# A nanobody against a bacterial LAGLIDADG homing endonuclease domain

The starting design is a 120-residue nanobody directed at a bacterial protein containing a LAGLIDADG homing endonuclease domain. All structures here are models, and every outcome is predicted from them rather than measured. Numbering runs sequentially along each chain, not by an antibody scheme.

Target: MLLRGYKFTVGMCLADSEKIRIVAKLTDDIGDVLPYLNATFRGCVYNHNEQVLTLKKDGRQITFRPKEIAITKLENENKARKILDWLKNLINKTYDNRENIKPKLDSWLILTPLSLSGSLPGEGL

Starting binder: EVQLVESGGGLVQAGGSLRLSCAASGFTVSEYQMTWYRQAPGKEREWVAAIPLKIPPIYADSVKGRFTISRDNSKNTVYLQMNSLKPEDTAVYYCNVDILDDDIGGAEYWGQGTQVTVSS

Computed backbone of the complex, before any changes:
């Protein structure tokens, strides 16, 4: 099990005072899992250089960093816990299977242009 | 309501083939990674194969070259084609999906499973 736990703090969404935003500090570094998570979802964008994965779904944004997950436009803390617990399980399952997907993801990273902060390092693709 | 229903299991001789189906409802199979697991009696459930969205299908080493996972979007169904079956493939096979749902936040769903028995 890679990710054991988290603690989050609550703030207000800048654009919607009826919604909350959370920042969860993680007990473990998930940076190495982020490229694999990018393969799992539609609507993901991965910045390899900063190790930031951004997922946008149904108007909500989830931002993953090595030690942090931020979620916007949440209805309440109970929703935050449900999403974070679900993400924790997904991260751990993805980590457990990393050896099976690593060769394909490495090939995908070489051939797929970065949609954020520029080209993949090195060869000038 | 999200529901997964596996079918296509049965008794087959070693070396034979079966095609498992996972019929999905309540979501669109082309929008999520779909996964097959299996569980033999007295053993822990093991990951078998997945069909992600952005990379080709991935397989456990024990089934590579023999099993193929695929989607049929028109039937909202995922398949596991199992060729060159061995007695050690005997298990209950489960379909699985992780869905991010606005109403409940996020959820994991499992089918009830379909039995595959490979005789020597």
């Amino acid at each position: 099990m890679l990710l054991r736990g988290y603690k989050f703090t609550v703030g207000m969404c800048l654009a919607d005072s009826e919604k909350i935003r959370i920042v969860a500090k993680l007990t473990d570094d998930i940076g190495d899992v982020l490229p694999y998570l990018n393969a799992t979802f539609r609507g993901c964008v991965y910045n390899h250089n900063e190790q930031v994965l951004t997922l946008k779904k149904d108007g909500r944004q989830i931002t993953f960093r090595p030690k942090e997950i931020a979620i916007t436009k949440l209805e309440n803390e109970n929703k935050a816990r449900k999403i974070l617990d679900w993400l924790k399980n997904l991260i751990n399952k993805t980590y457990d299977n990393r050896e099976n997907i690593k060769p394909k993801l490495d090939s995908w990273l070489i051939l797929t242009p970065l949609s954020l902060s520029g080209s993949l390092p090195g060869e000038g693709l | 309501e999200v529901q997964l229903v596996e079918s296509g299991g049965g008794l087959v001789q070693a070396g034979g083939s079966l095609r498992l189906s996972c019929a999905a409802s309540g979501f669109t199979v082309s929008e999520y990674q779909m996964t097959w697991y299996r569980q033999a009696p007295g053993k822990e459930r093991e990951w078998v194969a997945a069909i992600p969205l952005k990379i080709p299908p991935i397989y456990a080493d024990s089934v590579k070259g023999r099993f193929t996972i695929s989607r049929d979007n028109s039937k909202n169904t995922v398949y596991l084609q199992m060729n060159s079956l061995k007695p050690e493939d005997t298990a209950v096979y489960y379909c699985n999906v992780d869905i991010l749902d606005d109403d409940i936040g996020g959820a994991e769903y499992w089918g009830q499973g379909t039995q595959v028995t490979v005789s020597s």

The binder's CDR1 and CDR2 lie along the target's Asn38 to Cys44 stretch, where CDR2 Leu53 and Lys54 make backbone hydrogen bonds with Ala39. CDR3 covers the target helix bearing Trp86, and its Asp98 and Glu108 form salt bridges with target Lys93. Each variant is compared with the parent sequence, the best design so far.

## The three binding loops

The first variant changes glutamate 31 to glutamine, leucine 53 to glutamate, leucine 100 to aspartate and glycine 106 to tyrosine. Binder Leu53 packs against target Thr40, Phe41 and Arg42, and Leu100 against target Lys57, Ile83 and Trp86; the other two make only glancing contact. The variant underperforms badly in silico, with no reliable pose. Putting charges at two packing sites may be the cause.

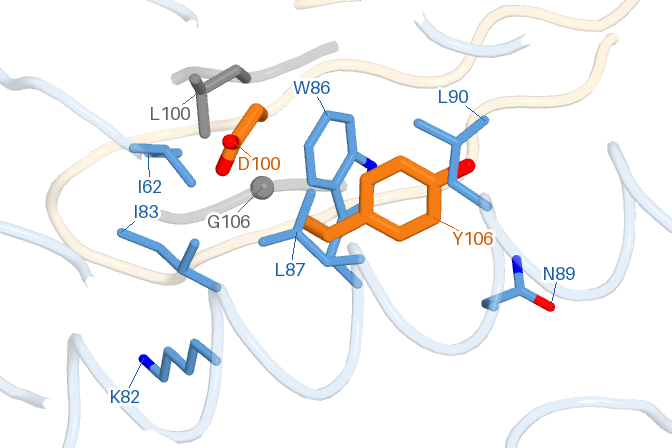
Glycine 106 to tyrosine and leucine 100 to aspartate, overlaid on the parent pose near target Ile83 and Trp86, with old side chains gray, new ones orange and target residues blue. Dashes in these pictures mark polar contacts in a single prediction; the description keeps to bonds found in a majority of the models.

Next come glutamate 31 to tryptophan, where the glutamate grazes target Arg42, and leucine 53 to alanine, beside target Phe41. The pair comes out ahead in the prediction and becomes the parent sequence. Trp31 packs against target Arg42, Gly43 and Lys57 and makes a backbone hydrogen bond with Arg42, while Ala53 keeps its bond to target Ala39. The broad indole plausibly adds buried surface, though the two edits are not separated.

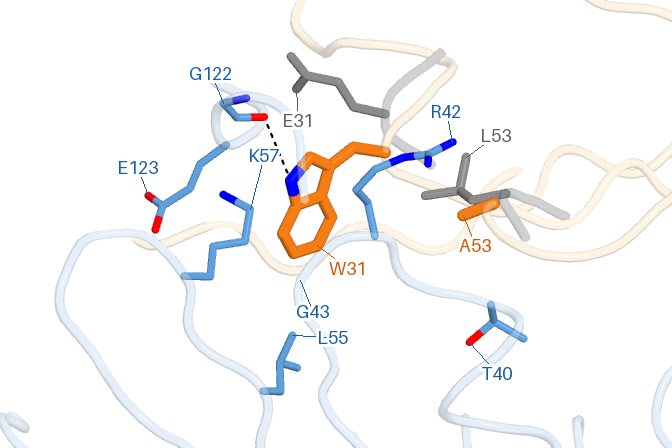
Leucine 53 to alanine and glutamate 31 to tryptophan, with target Thr40, Arg42, Gly43 and Lys57.

## The outer contacts of CDR2 and CDR3

Isoleucine 58 to lysine replaces a CDR2 residue resting on target Ile101 and Lys104. The edit is predicted to be deleterious. Lys58 keeps only the Ile101 contact, and binder Ile55 leaves target Leu105 and Trp108, suggesting a loss of packing with nothing in return.

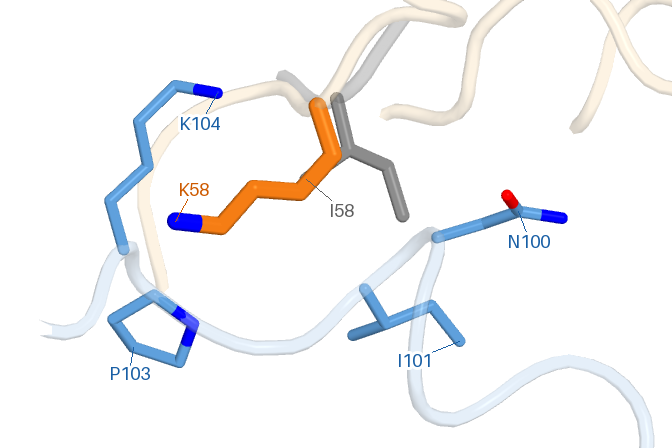
Isoleucine 58 to lysine, with target Asn100, Ile101 and Lys104.

Isoleucine 104 to aspartate alters a CDR3 residue that just reaches target Lys82. It is predicted to be neutral, and the parent sequence stays. The aspartate only skims target Lys79 and Lys82, probably too loosely for its charge to matter.

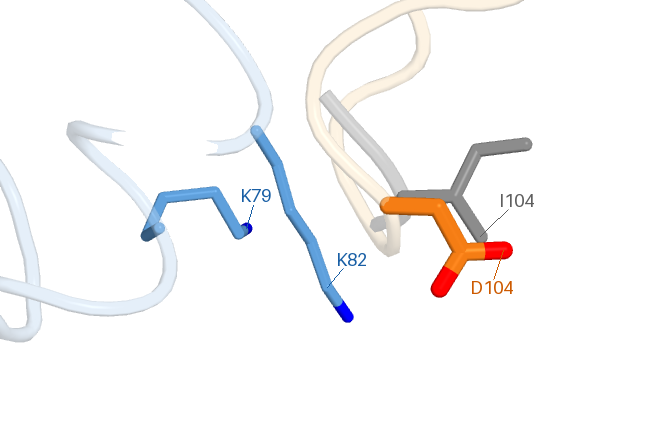
Isoleucine 104 to aspartate, with target Lys79 and Lys82.

## Around target Ala39 to Arg42

Serine 30 to arginine and proline 52 to aspartate affect residues that brush target Arg42 and Ala39, respectively. This variant comes out far behind, and the model cannot place it with confidence. Charge repulsion from Arg42 or a reshaped CDR2 could be responsible.

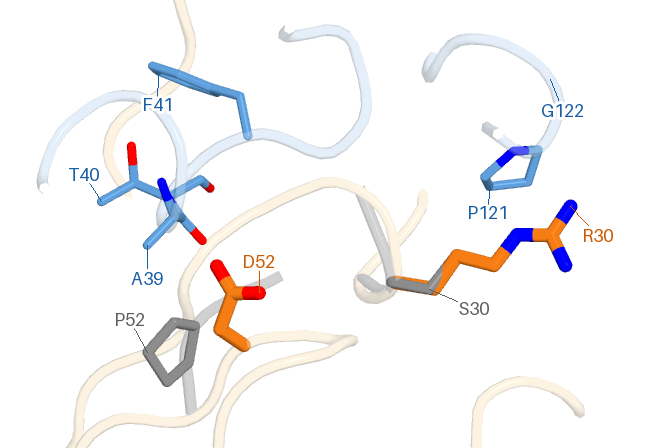
Proline 52 to aspartate and serine 30 to arginine, overlaid on the parent pose near target Ala39, Thr40 and Phe41.

The next variant combines serine 30 to alanine, glutamine 33 to methionine, isoleucine 104 to aspartate and alanine 107 to glycine. Binder Gln33 packs on target Thr40 and bonds to its backbone; the others lightly touch target Arg42, Lys82 and Trp86. It outperforms the parent sequence in silico, and all four edits carry forward. Their own contacts hardly change, but binder Lys54 gains packing on target Phe41 and Ile99 gains a backbone hydrogen bond to target Trp86, while Leu100 leaves that ring. The loops may settle better, with no single edit clearly responsible.

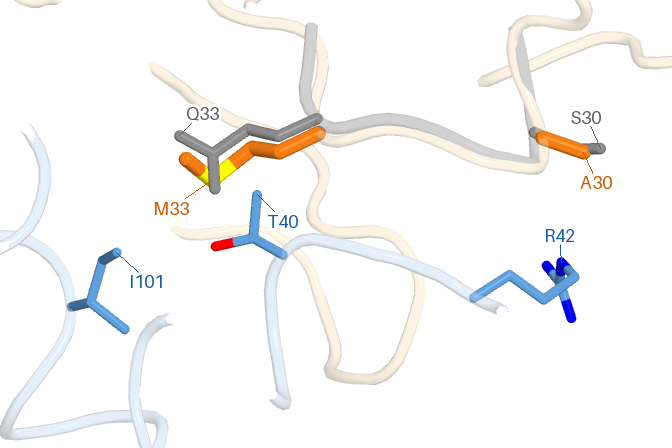
Glutamine 33 to methionine and serine 30 to alanine, with target Thr40, Arg42 and Ile101.

Tryptophan 31 to threonine replaces a ring that now lies against target Phe41, Arg42, Gly43, Leu55 and Lys57. The result is expected to be a much weaker binder. Thr31 keeps the backbone bond to Arg42 but none of the packing. As a lone edit, it points to the importance of the large side chain.

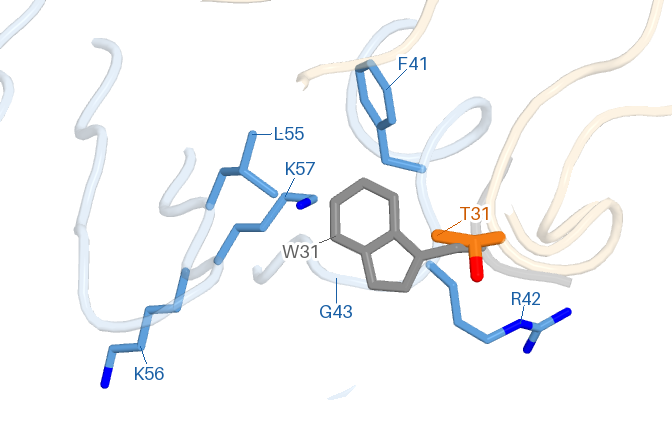
Tryptophan 31 to threonine, with target Phe41, Arg42, Leu55 and Lys57.

Alanine 53 to asparagine, against target Phe41 and Arg42, comes with glutamate 108 to aspartate, at the salt bridge to target Lys93. Together they are predicted to destabilize the complex severely. Both new residues retain the old contacts, but binder Lys54 loses its packing on Phe41 and Arg42. The larger, polar Asn53 may disturb its neighbor, although the shorter acid could also contribute.

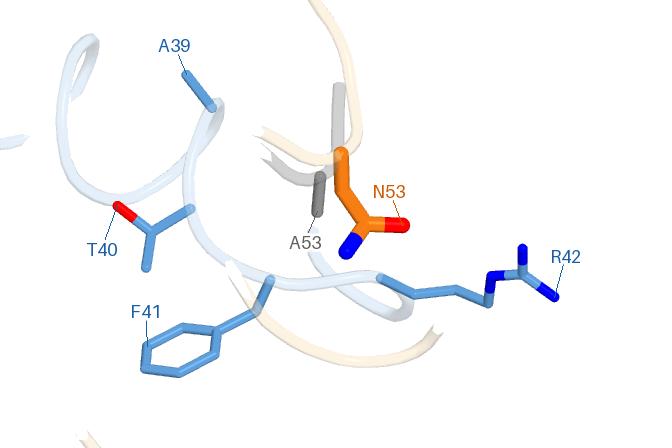
Alanine 53 to asparagine, with target Ala39, Phe41 and Arg42.

Another variant makes alanine 30 to isoleucine, lysine 54 to proline, proline 57 to arginine and glycine 105 to serine. Binder Lys54 hydrogen-bonds to target Asn38 and the backbones of Ala39 and Cys44; the rest are peripheral. The prediction puts it far behind, without a dependable pose. Proline has neither a backbone NH nor a side-chain amine, making position 54 the likeliest cause.

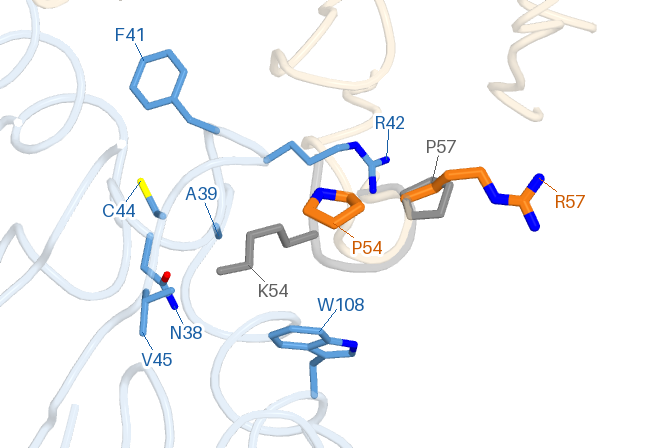
Lysine 54 to proline and proline 57 to arginine, overlaid on the parent pose near target Asn38, Ala39 and Cys44.

Alanine 53 to leucine and isoleucine 55 to methionine accompany aspartate 101 to glutamate and glycine 105 to serine. Binder Ala53 meets target Phe41 and Arg42, Ile55 meets target Ala39, Leu105 and Trp108, and the CDR3 pair grazes target Lys79. The set is predicted to be strongly deleterious and yields no trustworthy pose. The starting design accommodates Leu53, so the contacts offer no simple explanation.

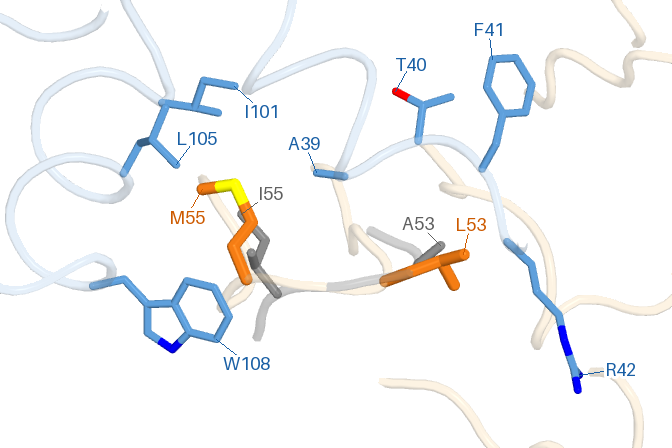
Isoleucine 55 to methionine and alanine 53 to leucine, with target Ala39, Phe41, Leu105 and Trp108.

## Target Phe41, Leu55 and the Trp86 helix

Tryptophan 31 to glutamate and leucine 100 to phenylalanine change two residues that both pack on target Phe41 and Leu55. The variant underperforms in silico. Glu31 holds only the backbone bond to target Arg42, while Phe100 packs on target Leu55, Lys57 and Trp86. The new ring apparently cannot make up for the missing indole.

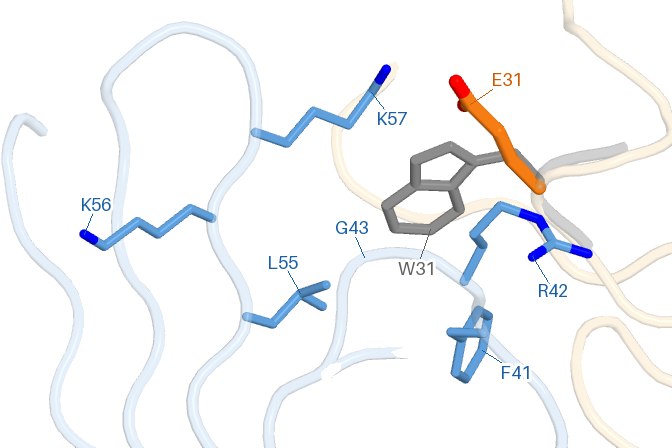
Tryptophan 31 to glutamate, with target Phe41, Arg42, Leu55 and Lys57.

Tyrosine 32 to leucine, proline 52 to methionine, glycine 107 to tyrosine and glutamate 108 to tryptophan follow. Binder Tyr32 rests on target Phe41 and Glu108 pairs with target Lys93, while the other two touch lightly. Much weaker binding is expected, and no convincing pose emerges. The salt bridge can no longer form, and two bulky rings may crowd the helix.

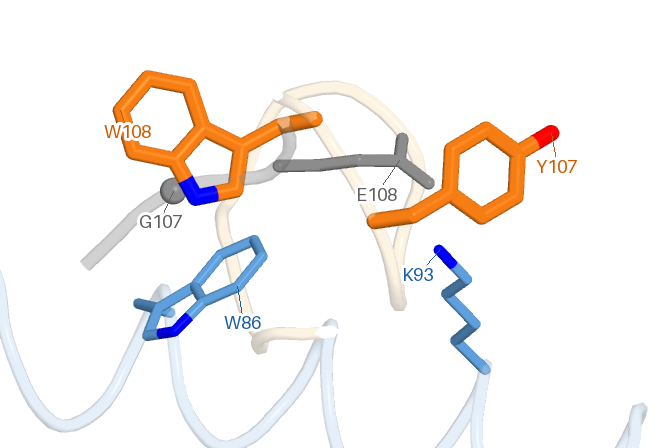
Glutamate 108 to tryptophan and glycine 107 to tyrosine, overlaid on the parent pose near target Trp86 and Lys93.

The next set is proline 56 to leucine, isoleucine 99 to methionine, leucine 100 to alanine and aspartate 103 to tyrosine. In order, the old residues touch target Lys104 and Trp108, bond to Trp86, pack on Phe41 and Leu55, and skim Lys79 and Lys82. It falls far behind in the prediction, its placement uncertain. Shrinking binder Leu100 may leave a hydrophobic gap, among other possible causes.

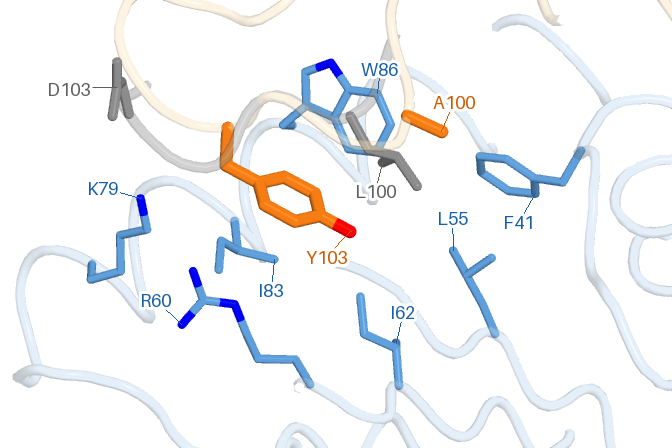
Leucine 100 to alanine and aspartate 103 to tyrosine, with target Phe41, Leu55, Lys79 and Trp86.

Alanine 30 to methionine, proline 52 to arginine, aspartate 104 to arginine and glutamate 108 to threonine alter three marginal contacts and the bridge to target Lys93. They are predicted to destabilize the complex greatly, leaving no credible pose. Trading acids away and adding arginines probably suits this lysine-rich surface poorly.

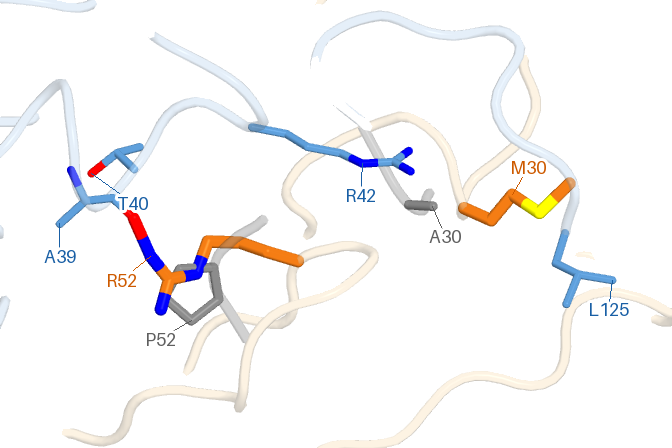
Proline 52 to arginine and alanine 30 to methionine, with target Ala39, Thr40 and Arg42.

## Target Arg42 and the region around Ile101

Alanine 30 to serine, at the fringe of target Arg42, is paired with tryptophan 31 to glutamate, on the Phe41 and Leu55 patch. This is expected to be a weaker binder. Both new residues make backbone hydrogen bonds to Arg42, but the ring's packing is gone, which likely outweighs the added bond.

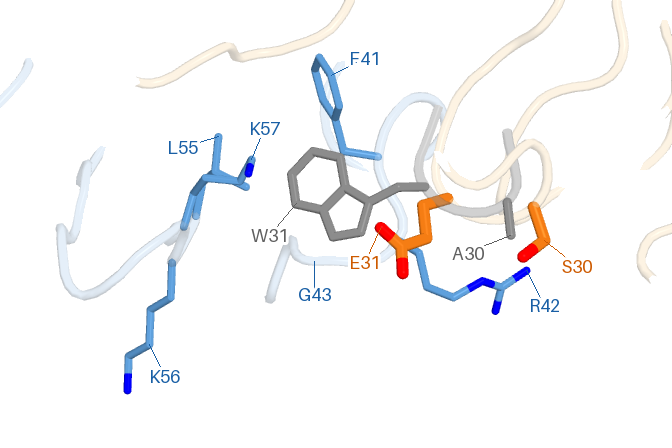
Tryptophan 31 to glutamate and alanine 30 to serine, with target Phe41, Arg42 and Lys57.

Proline 52 to alanine and alanine 53 to asparagine, by target Ala39, join aspartate 102 to glutamate and glycine 107 to leucine. Binder Asp102 makes a backbone hydrogen bond to target Lys79, and Gly107 brushes target Trp86. The variant underperforms heavily in silico, with no settled pose. Losing the proline's rigidity may loosen CDR2, but the edits cannot be disentangled.

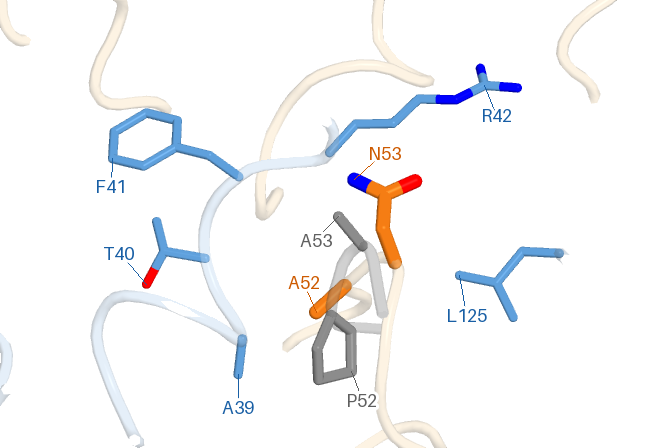
Alanine 53 to asparagine and proline 52 to alanine, with target Ala39, Phe41 and Arg42.

Isoleucine 58 to lysine returns on the present parent sequence, where the isoleucine still packs on target Ile101 and Lys104. Here it is predicted to be beneficial and is carried forward. Lys58 packs on target Asn100 and Ile101 and hydrogen-bonds to the backbone of Lys102. That bond is absent from the earlier Lys58 model, so the intervening edits may position the loop to let the amine find a partner.

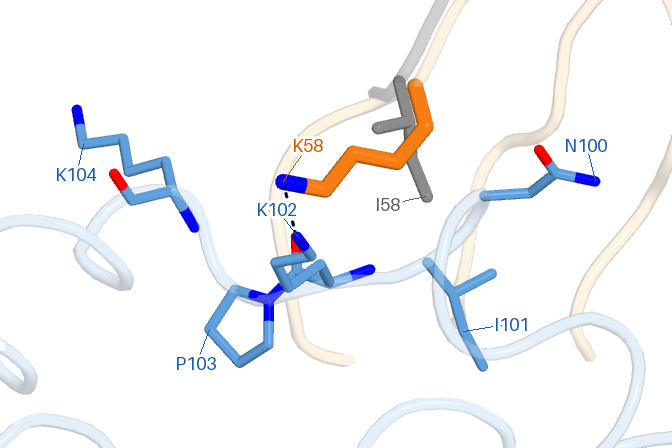
Isoleucine 58 to lysine, with target Asn100, Ile101 and Lys102.

Alanine 30 to serine, tryptophan 31 to glutamate, lysine 58 to isoleucine and glycine 107 to alanine restore four starting residues. Binder Trp31 covers target Phe41 and Leu55, Lys58 bonds to target Lys102, and the others barely reach the target. The combination comes out far behind in the prediction. Ser30 and Ala107 gain backbone bonds to target Arg42 and Trp86, but these seem insufficient to replace the indole packing and the lysine's bond.

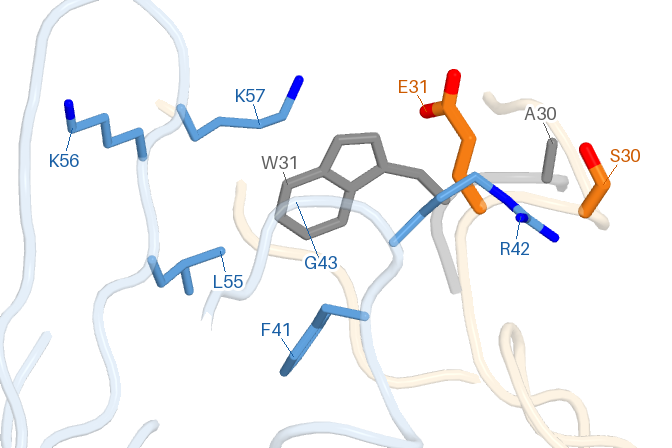
Tryptophan 31 to glutamate and alanine 30 to serine, with target Arg42, Gly43 and Leu55.

## What the target favors

The best design carries Ala30, Trp31, Met33, Ala53, Lys58, Asp104 and Gly107. It has a confidently modeled interface and is expected to be a much stronger binder than the starting design.

Best binder: EVQLVESGGGLVQAGGSLRLSCAASGFTVAWYMMTWYRQAPGKEREWVAAIPAKIPPKYADSVKGRFTISRDNSKNTVYLQMNSLKPEDTAVYYCNVDILDDDDGGGEYWGQGTQVTVSS

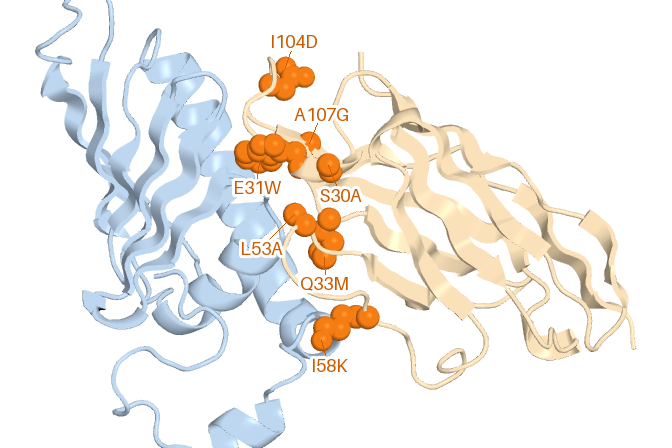
The whole complex, with the target pale blue, the binder pale orange and side chains that differ from the start as orange spheres.

Most clearly, the predictions favor a large aromatic at binder position 31, covering target Phe41, Arg42 and Leu55, with binder Tyr32 and Leu100 also packing on Phe41. In CDR2 they favor Pro52, a nonpolar residue at 53 and Lys54, whose amine and backbone engage the target's Asn38 to Cys44 stretch, though this evidence comes from combined edits. Lysine at binder position 58 helps in the setting where it reaches the backbone of target Lys102.

In CDR3, the favored design keeps acids facing basic residues: binder Asp98 and Glu108 with target Lys93, and Asp101 with target Arg60 and Lys79. Binder position 104 accepts isoleucine or aspartate. The predictions argue against small or acidic replacements for binder Trp31 and, more tentatively, against replacing Pro52 or Lys54, putting polar residues at 53, adding bulk at 105 to 107, or removing acids that face the target's lysines.